Mutating a minibinder against L-ectoine synthase

The target was bacterial L-ectoine synthase, the enzyme that closes the ring of the protective solute ectoine. Its binding site centred on an exposed β-strand, flanked by other strands and loops.

Target sequence: MFVKKLSDTLITPAHVTGDAFESRRILLAADGLGYSFHDTVVKKGSTQRLEYKNHIEANYCIEGEGEVEEVSTGQVWPLRPGTMYVLDQHDAHIIRATQSDLRFICIFTPALSGEETHDASGSYAPPG

Starting minibinder, 84 residues: GVLSLNYDDYFVSFPLSEESNRRRRARRRSGGSSGSSTDVYTLYIYDRNGNELRVQEIELPSSATDNEIFDAARAVVDEVDAEQ

A model of the two together, with the target as the first chain:
Amino acid sequence: MFVKKLSDTLITPAHVTGDAFESRRILLAADGLGYSFHDTVVKKGSTQRLEYKNHIEANYCIEGEGEVEEVSTGQVWPLRPGTMYVLDQHDAHIIRATQSDLRFICIFTPALSGEETHDASGSYAPPG
Amino acid sequence: GVLSLNYDDYFVSFPLSEESNRRRRARRRSGGSSGSSTDVYTLYIYDRNGNELRVQEIELPSSATDNEIFDAARAVVDEVDAEQ
Repeated sequence: MFVKKLSDTLITPAHVTGDAFESRRILLAADGLGYSFHDTVVKKGSTQRLEYKNHIEANYCIEGEGEVEEVSTGQVWPLRPGTMYVLDQHDAHIIRATQSDLRFICIFTPALSGEETHDASGSYAPPG
Repeated sequence: GVLSLNYDDYFVSFPLSEESNRRRRARRRSGGSSGSSTDVYTLYIYDRNGNELRVQEIELPSSATDNEIFDAARAVVDEVDAEQ
């Protein structure tokens, strides 16, 4: 059993900041749990397309308003606190922070290594 | 706003080109839209380590959807990936 606080993560390399987002990577592959747990901010006015071929991902909106689009269908859902979307087929998707910053709790399985935390954000590498 | 693409091992940032913005403003001042108008994006393609692998302009119809813009950027990333 261990305890982690967001405030402790903010002062480490697990806090990644870019022009369009912030990632606070609380749990990673090195923690040995089989999943990652991130606190992520998508900054207002950004539009990001993401596709992670090696991970299943669940994203739970806890702050803000925006939208998510499924690329394969063009279907769009509003995002508000309490909305979760799940990329169970490695789905390419678009996040639009239209009204405010969006804040998500992000869960990945298999876990992310954390070595994807570079000055320019990149795609995540396959585990192992 | 800011457009970005996270695609496997690559990150792409692609602001509108100043040249594209100049052309777009000129077309609006003329009051005409009788022909196809275009926007030019400058793609900055990075690897996972933050190394800049390519800077390339692409020209797309101003009517292009976000997905059409991202598909065009992804095609350039695929070319870059094949060169690695």

All structures and changes in binding described here were computed, and none was measured in the lab.

At the start, the binder's first strand paired with the target through backbone hydrogen bonds from V2, S4 and N6 to target T47, R49 and E51. The binder's second helix lay alongside, with F70 resting on target T47, R49 and I94. Each trial mutated the running best, initially this starting design.

Trial 1 made Y46→F in the binder's third strand, and computed binding held steady. The tyrosine had rested against target A120, whereas phenylalanine, lacking the hydroxyl, found no lasting partner. That contact apparently mattered little, and the mutation was not kept.

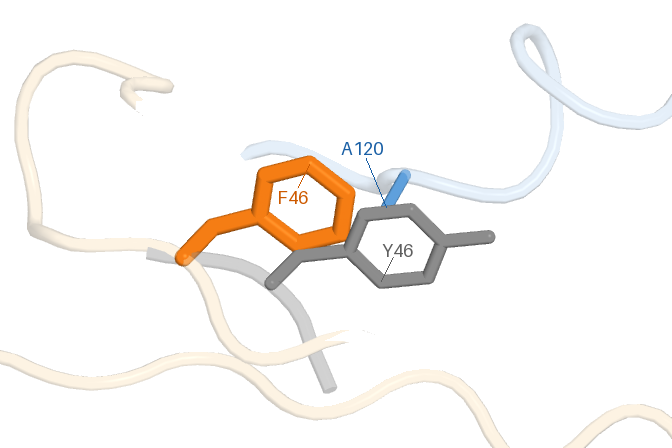
Y46→F near target A120, with the old side chain gray, the new one orange and target residues blue. Dashes in these pictures mark polar contacts in a single prediction; the description keeps to bonds found in a majority of the models.

Trial 2, N67→L in the second helix, was predicted to destabilize the complex and was dropped. Asparagine had hydrogen-bonded to target R49 and E69, which a leucine side chain cannot do. The variant could not be placed reliably, so the loss of those bonds is only a likely cause.

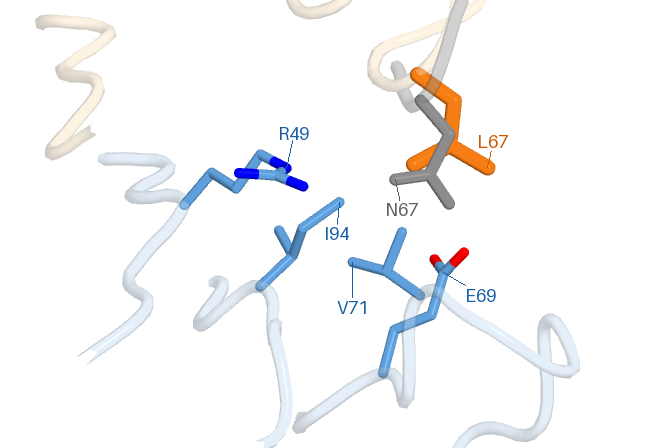
N67→L with target R49, E69, V71 and I94.

In trial 3, D66→W in the same helix gave a large predicted loss and was discarded. Aspartate had formed a salt bridge with target R96. The new binding geometry was uncertain, but either the missing charge or the added bulk could have been responsible.

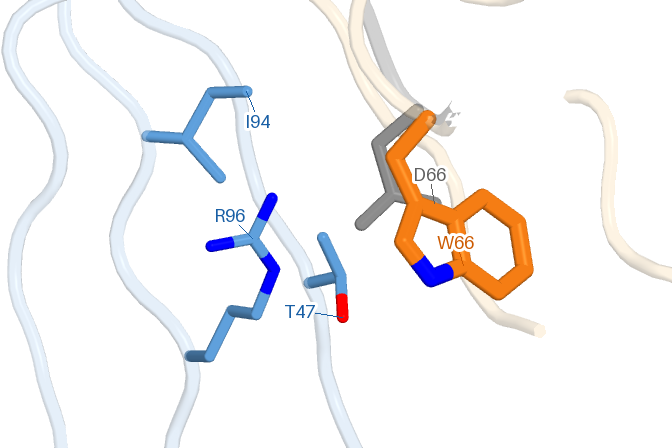
D66→W laid onto the earlier design's pose, with target T47, I94 and R96.

Trial 4 combined S4→M and L5→Y in the first strand, and computed binding went down sharply. S4 had paired with the backbone of target T47 and R49, while L5 lay against R49. Larger side chains may have disturbed this pairing, but no dependable arrangement emerged, and neither mutation could be blamed alone. Both were dropped.

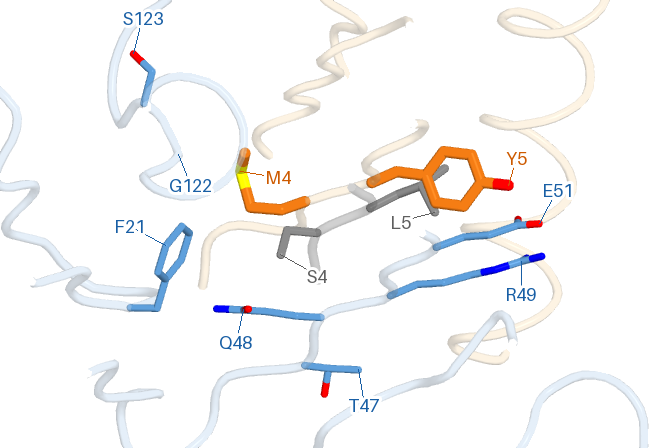
S4→M and L5→Y with target F21, T47, Q48, R49 and E51.

Trial 5 made Y10→S in the second strand, which was expected to reduce affinity and was not kept. The tyrosine had no persistent target contact and the variant's placement was unclear, so contacts did not explain the result. The ring may have supported the binder's own fold.

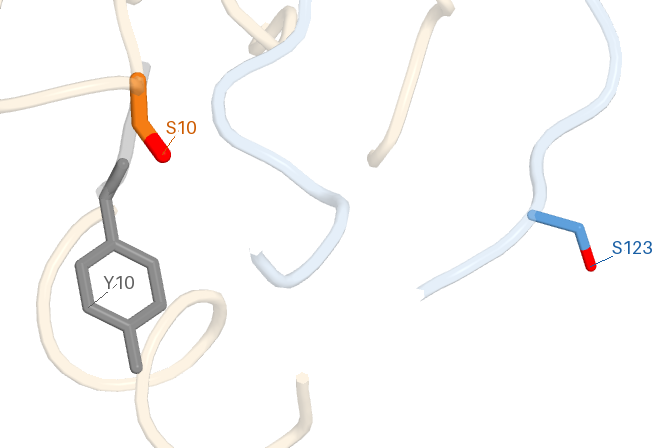
Y10→S with target S123.

Trial 6, Y7→R in the first strand, brought a predicted loss, so tyrosine stayed. It had lain against target E51 and K53 and hydrogen-bonded to the lysine. Arginine might have been repelled by K53, although the modelled complex was too uncertain to show this.

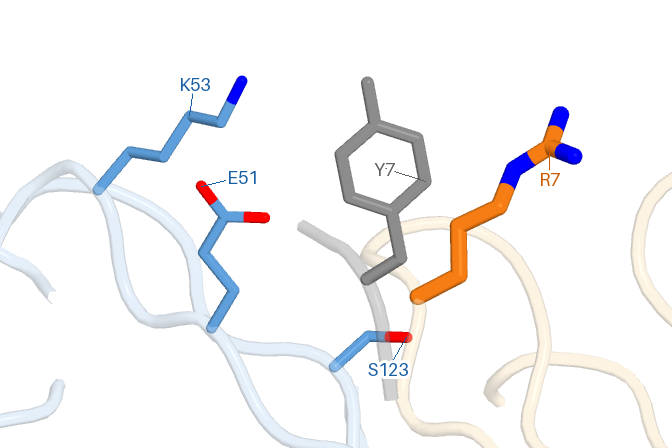
Y7→R with target E51, K53 and S123.

In trial 7, D66→G in the second helix was predicted to destabilize the complex severely and was rejected. The variant had no well-defined position on the target. Glycine can weaken a helix, but since tiny and bulky replacements both fared badly, the simplest inference is that the salt bridge to target R96 mattered.

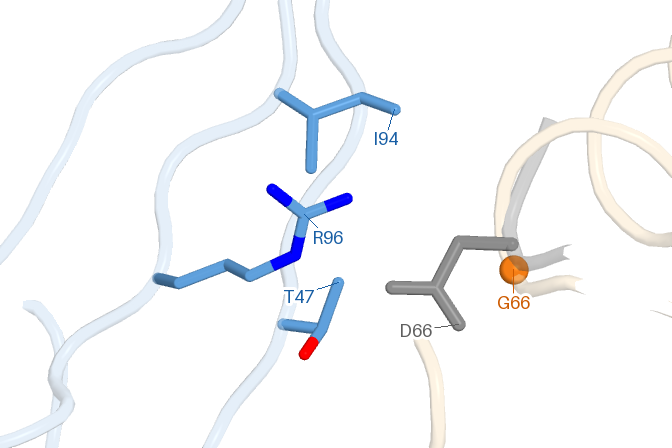
D66→G with target T47, I94 and R96.

Trial 8 made Y46→E in the third strand and left computed binding about level. Contact with target A120 gave way to a hydrogen bond with target H118. Elsewhere, binder Y7 lost its hydrogen bond to target K53, and binder R74 lost both an attraction to target E51 and a repulsion from K53. These shifts may have cancelled, and the running best stood.

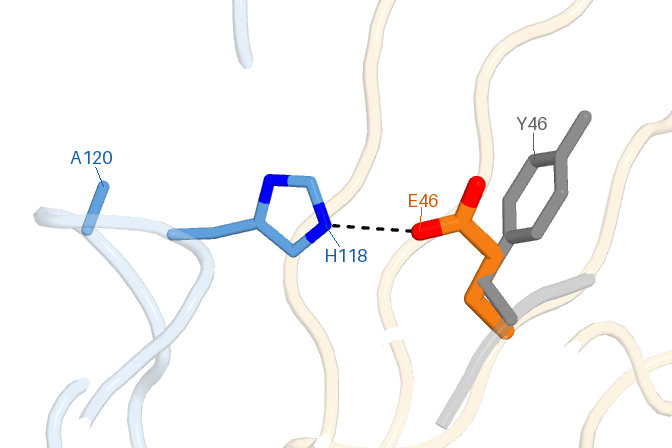
Y46→E with target H118 and A120.

Trial 9, R74→L in the second helix, was predicted to stabilize the complex and became the running best. Arginine had formed a salt bridge with target E51, but also sat near the positive target residues R49 and K53. Leucine only grazed R49, and the salt bridge from binder D71 to R49 disappeared too. Relief from charge repulsion plausibly outweighed the lost bridges.

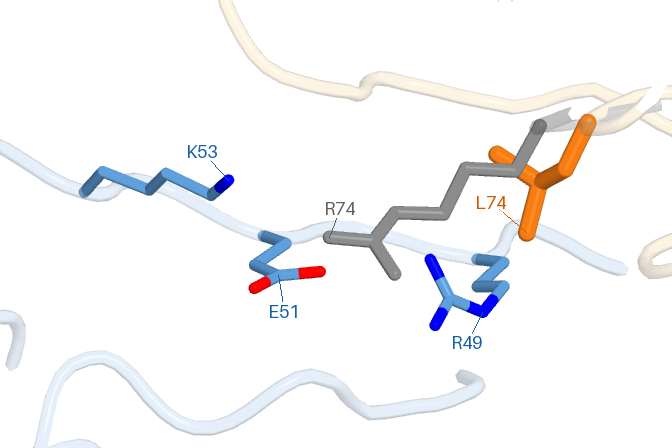
R74→L with target R49, E51 and K53.

Trial 10 paired D8→W, in the loop after the first strand, with F11→W in the second strand, and predicted affinity hardly moved. Position 8 traded its salt bridge with target K53 for hydrogen bonds and packing with target E51, while position 11 shifted from target Y124 to T117, H118 and A120. Binder Y7 also lost its hold on K53. The new contacts seemingly just replaced the old, and neither mutation was kept.

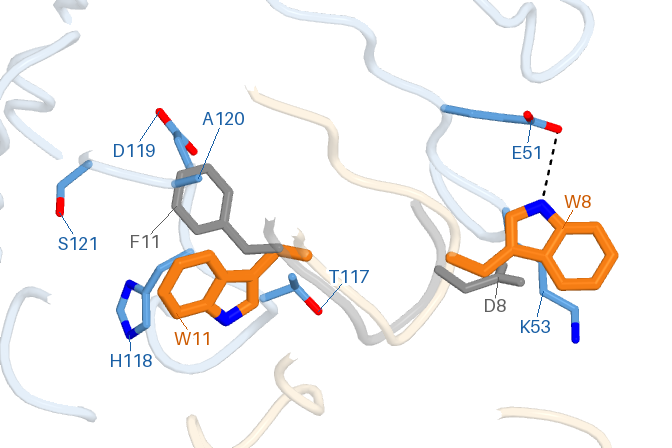
D8→W and F11→W with target E51, K53, T117, H118 and A120.

In trial 11, L5→Y in the first strand and Y46→L in the third were expected to reduce affinity greatly, and both were discarded. The original residues had touched target R49 and Y124, respectively, and the variant could not be positioned with confidence. Suspicion falls on L5→Y, shared with trial 4, though it was not tested alone.

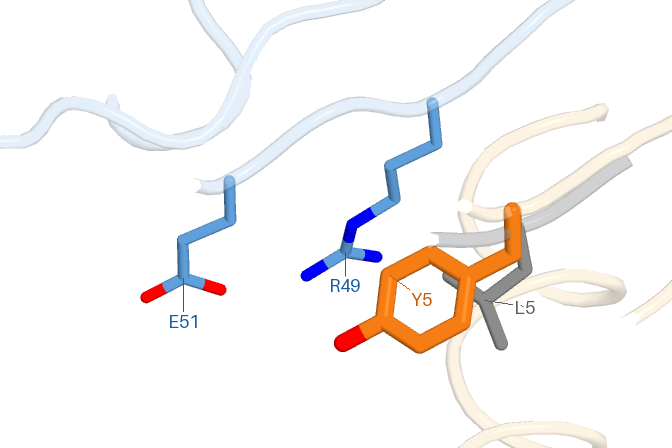
L5→Y with target R49 and E51.

Trial 12 made P15→V in the second strand, and a large predicted gain made it the running best. Neither residue had a steady target contact, so the interface offered no direct explanation. Proline lacks a backbone amide hydrogen and fits poorly in most strands, whereas valine favors them. The mutation may therefore have steadied the sheet that presented the binding strand.

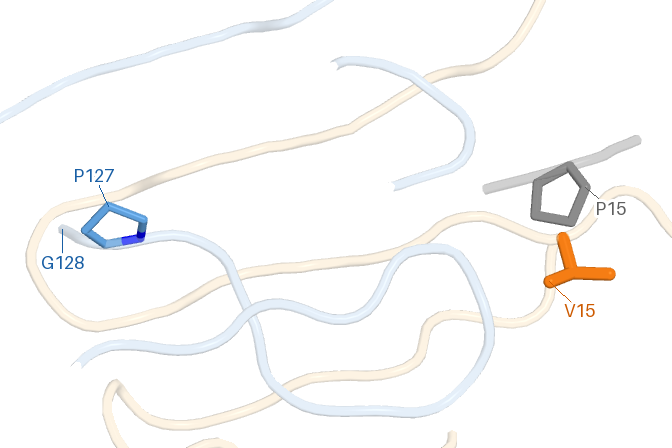
P15→V with target P127 and G128.

With L74→A in the second helix, trial 13 sent computed binding steeply down, and leucine was retained. By now leucine was nestled against target R49, a contact alanine did not maintain. Binder D66 also stopped touching target T47, and the return of binder D71's salt bridge to R49 did not compensate. Position 74 apparently needed nonpolar bulk as well as freedom from positive charge.

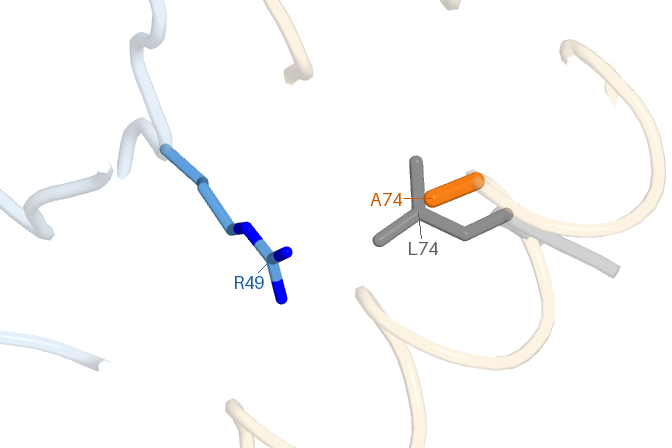
L74→A with target R49.

Trial 14, Y46→H in the third strand, was predicted to be roughly neutral and was not adopted. Tyrosine only brushed target D119 in this design, and histidine made no lasting contact, consistent with a peripheral position.

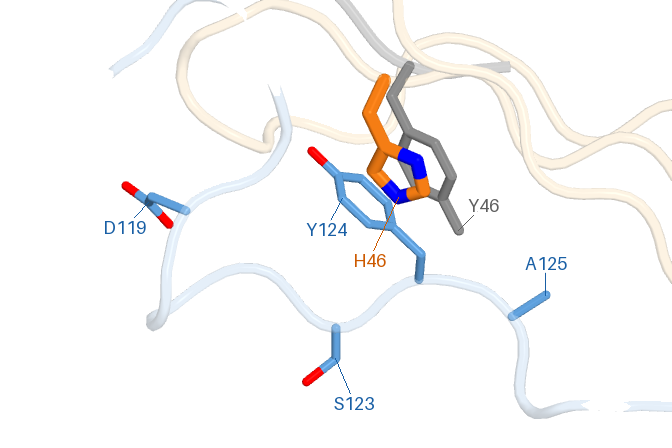
Y46→H with target D119, S123, Y124 and A125.

Trial 15 combined V2→I in the first strand with R48→P in a loop, with no appreciable change in computed binding. Isoleucine preserved valine's backbone bonds to target G45 and T47 and its contact with A20, and also reached D19. Position 48 merely swapped a glancing contact with target E116 for one with E115. The pairing looked undisturbed, and neither mutation was carried forward.

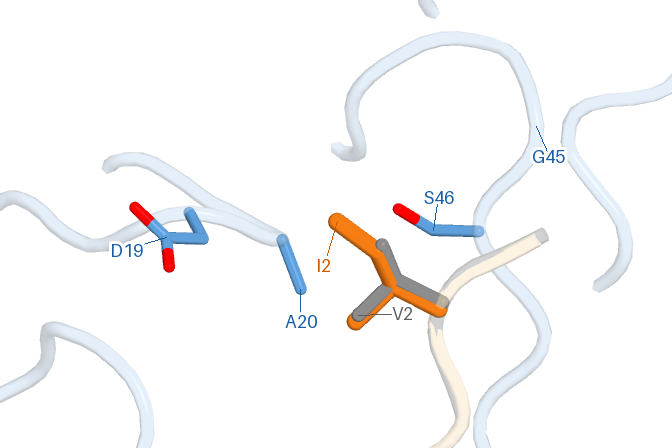
V2→I with target D19, A20, G45 and S46.

Trial 16 made S4→T and N6→Q in the first strand, which together were expected to enhance affinity and gave a new running best. Both positions kept their backbone bonds. Threonine lost serine's hydrogen bond to target Q48, while the longer glutamine retained contact with target L50 and extended to Y52. That extra packing could explain the gain, but this trial alone could not separate the mutations.

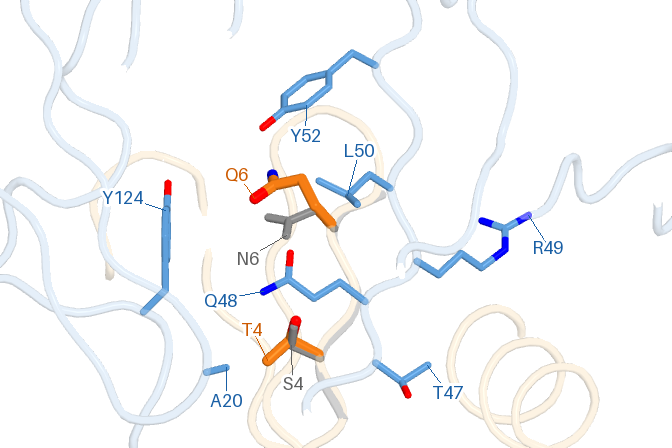
S4→T and N6→Q with target T47, Q48, R49, L50 and Y52.

Trial 17 made the reversal T4→S in the first strand, and computed binding stayed about the same, so threonine remained. Serine kept the backbone pairing and recovered the hydrogen bond to target Q48. Because either residue served with Q6 present, N6→Q probably accounted for the preceding gain.

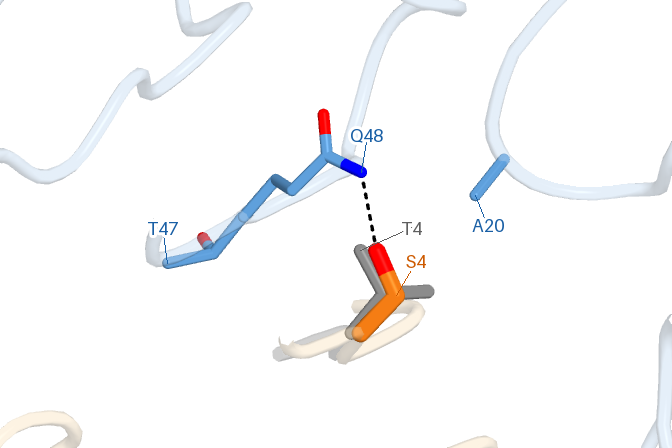
T4→S with target A20, T47 and Q48.

The overall best came from trial 16. It carried S4→T, N6→Q, P15→V and R74→L, and was predicted to bind far better than the start, with a confidently modelled interface.

Final sequence: GVLTLQYDDYFVSFVLSEESNRRRRARRRSGGSSGSSTDVYTLYIYDRNGNELRVQEIELPSSATDNEIFDAALAVVDEVDAEQ

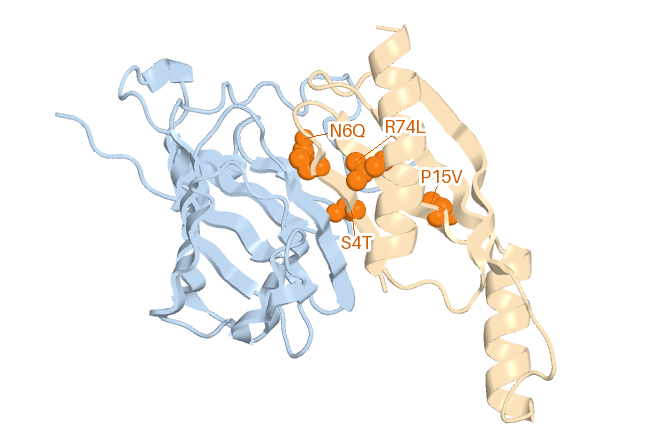
The final complex, with the target pale blue, the binder pale orange and side chains that differ from the start as orange spheres.

Against this target, the predictions favored a binder whose residues 2 to 8 ran along target G45 to E51, held by backbone hydrogen bonds. Along that stretch they favored serine or threonine at 4, leucine at 5, glutamine at 6 reaching target Y52, and tyrosine at 7 beside target K53. On the helix, they favored aspartate at 66 for target R96, a hydrogen-bonding asparagine at 67 for target E69, and a leucine-sized nonpolar group at 74 for target R49. Binder F70 also packed in this patch, but was never varied.

Away from direct contact, the predictions preferred valine to proline at 15 and tyrosine to serine at 10, while position 46 tolerated several side chains. They argued against arginine at 7 or 74 near the target's positive residues, removing the charge at 66, leucine at 67, alanine at 74 and, less certainly, tyrosine at 5.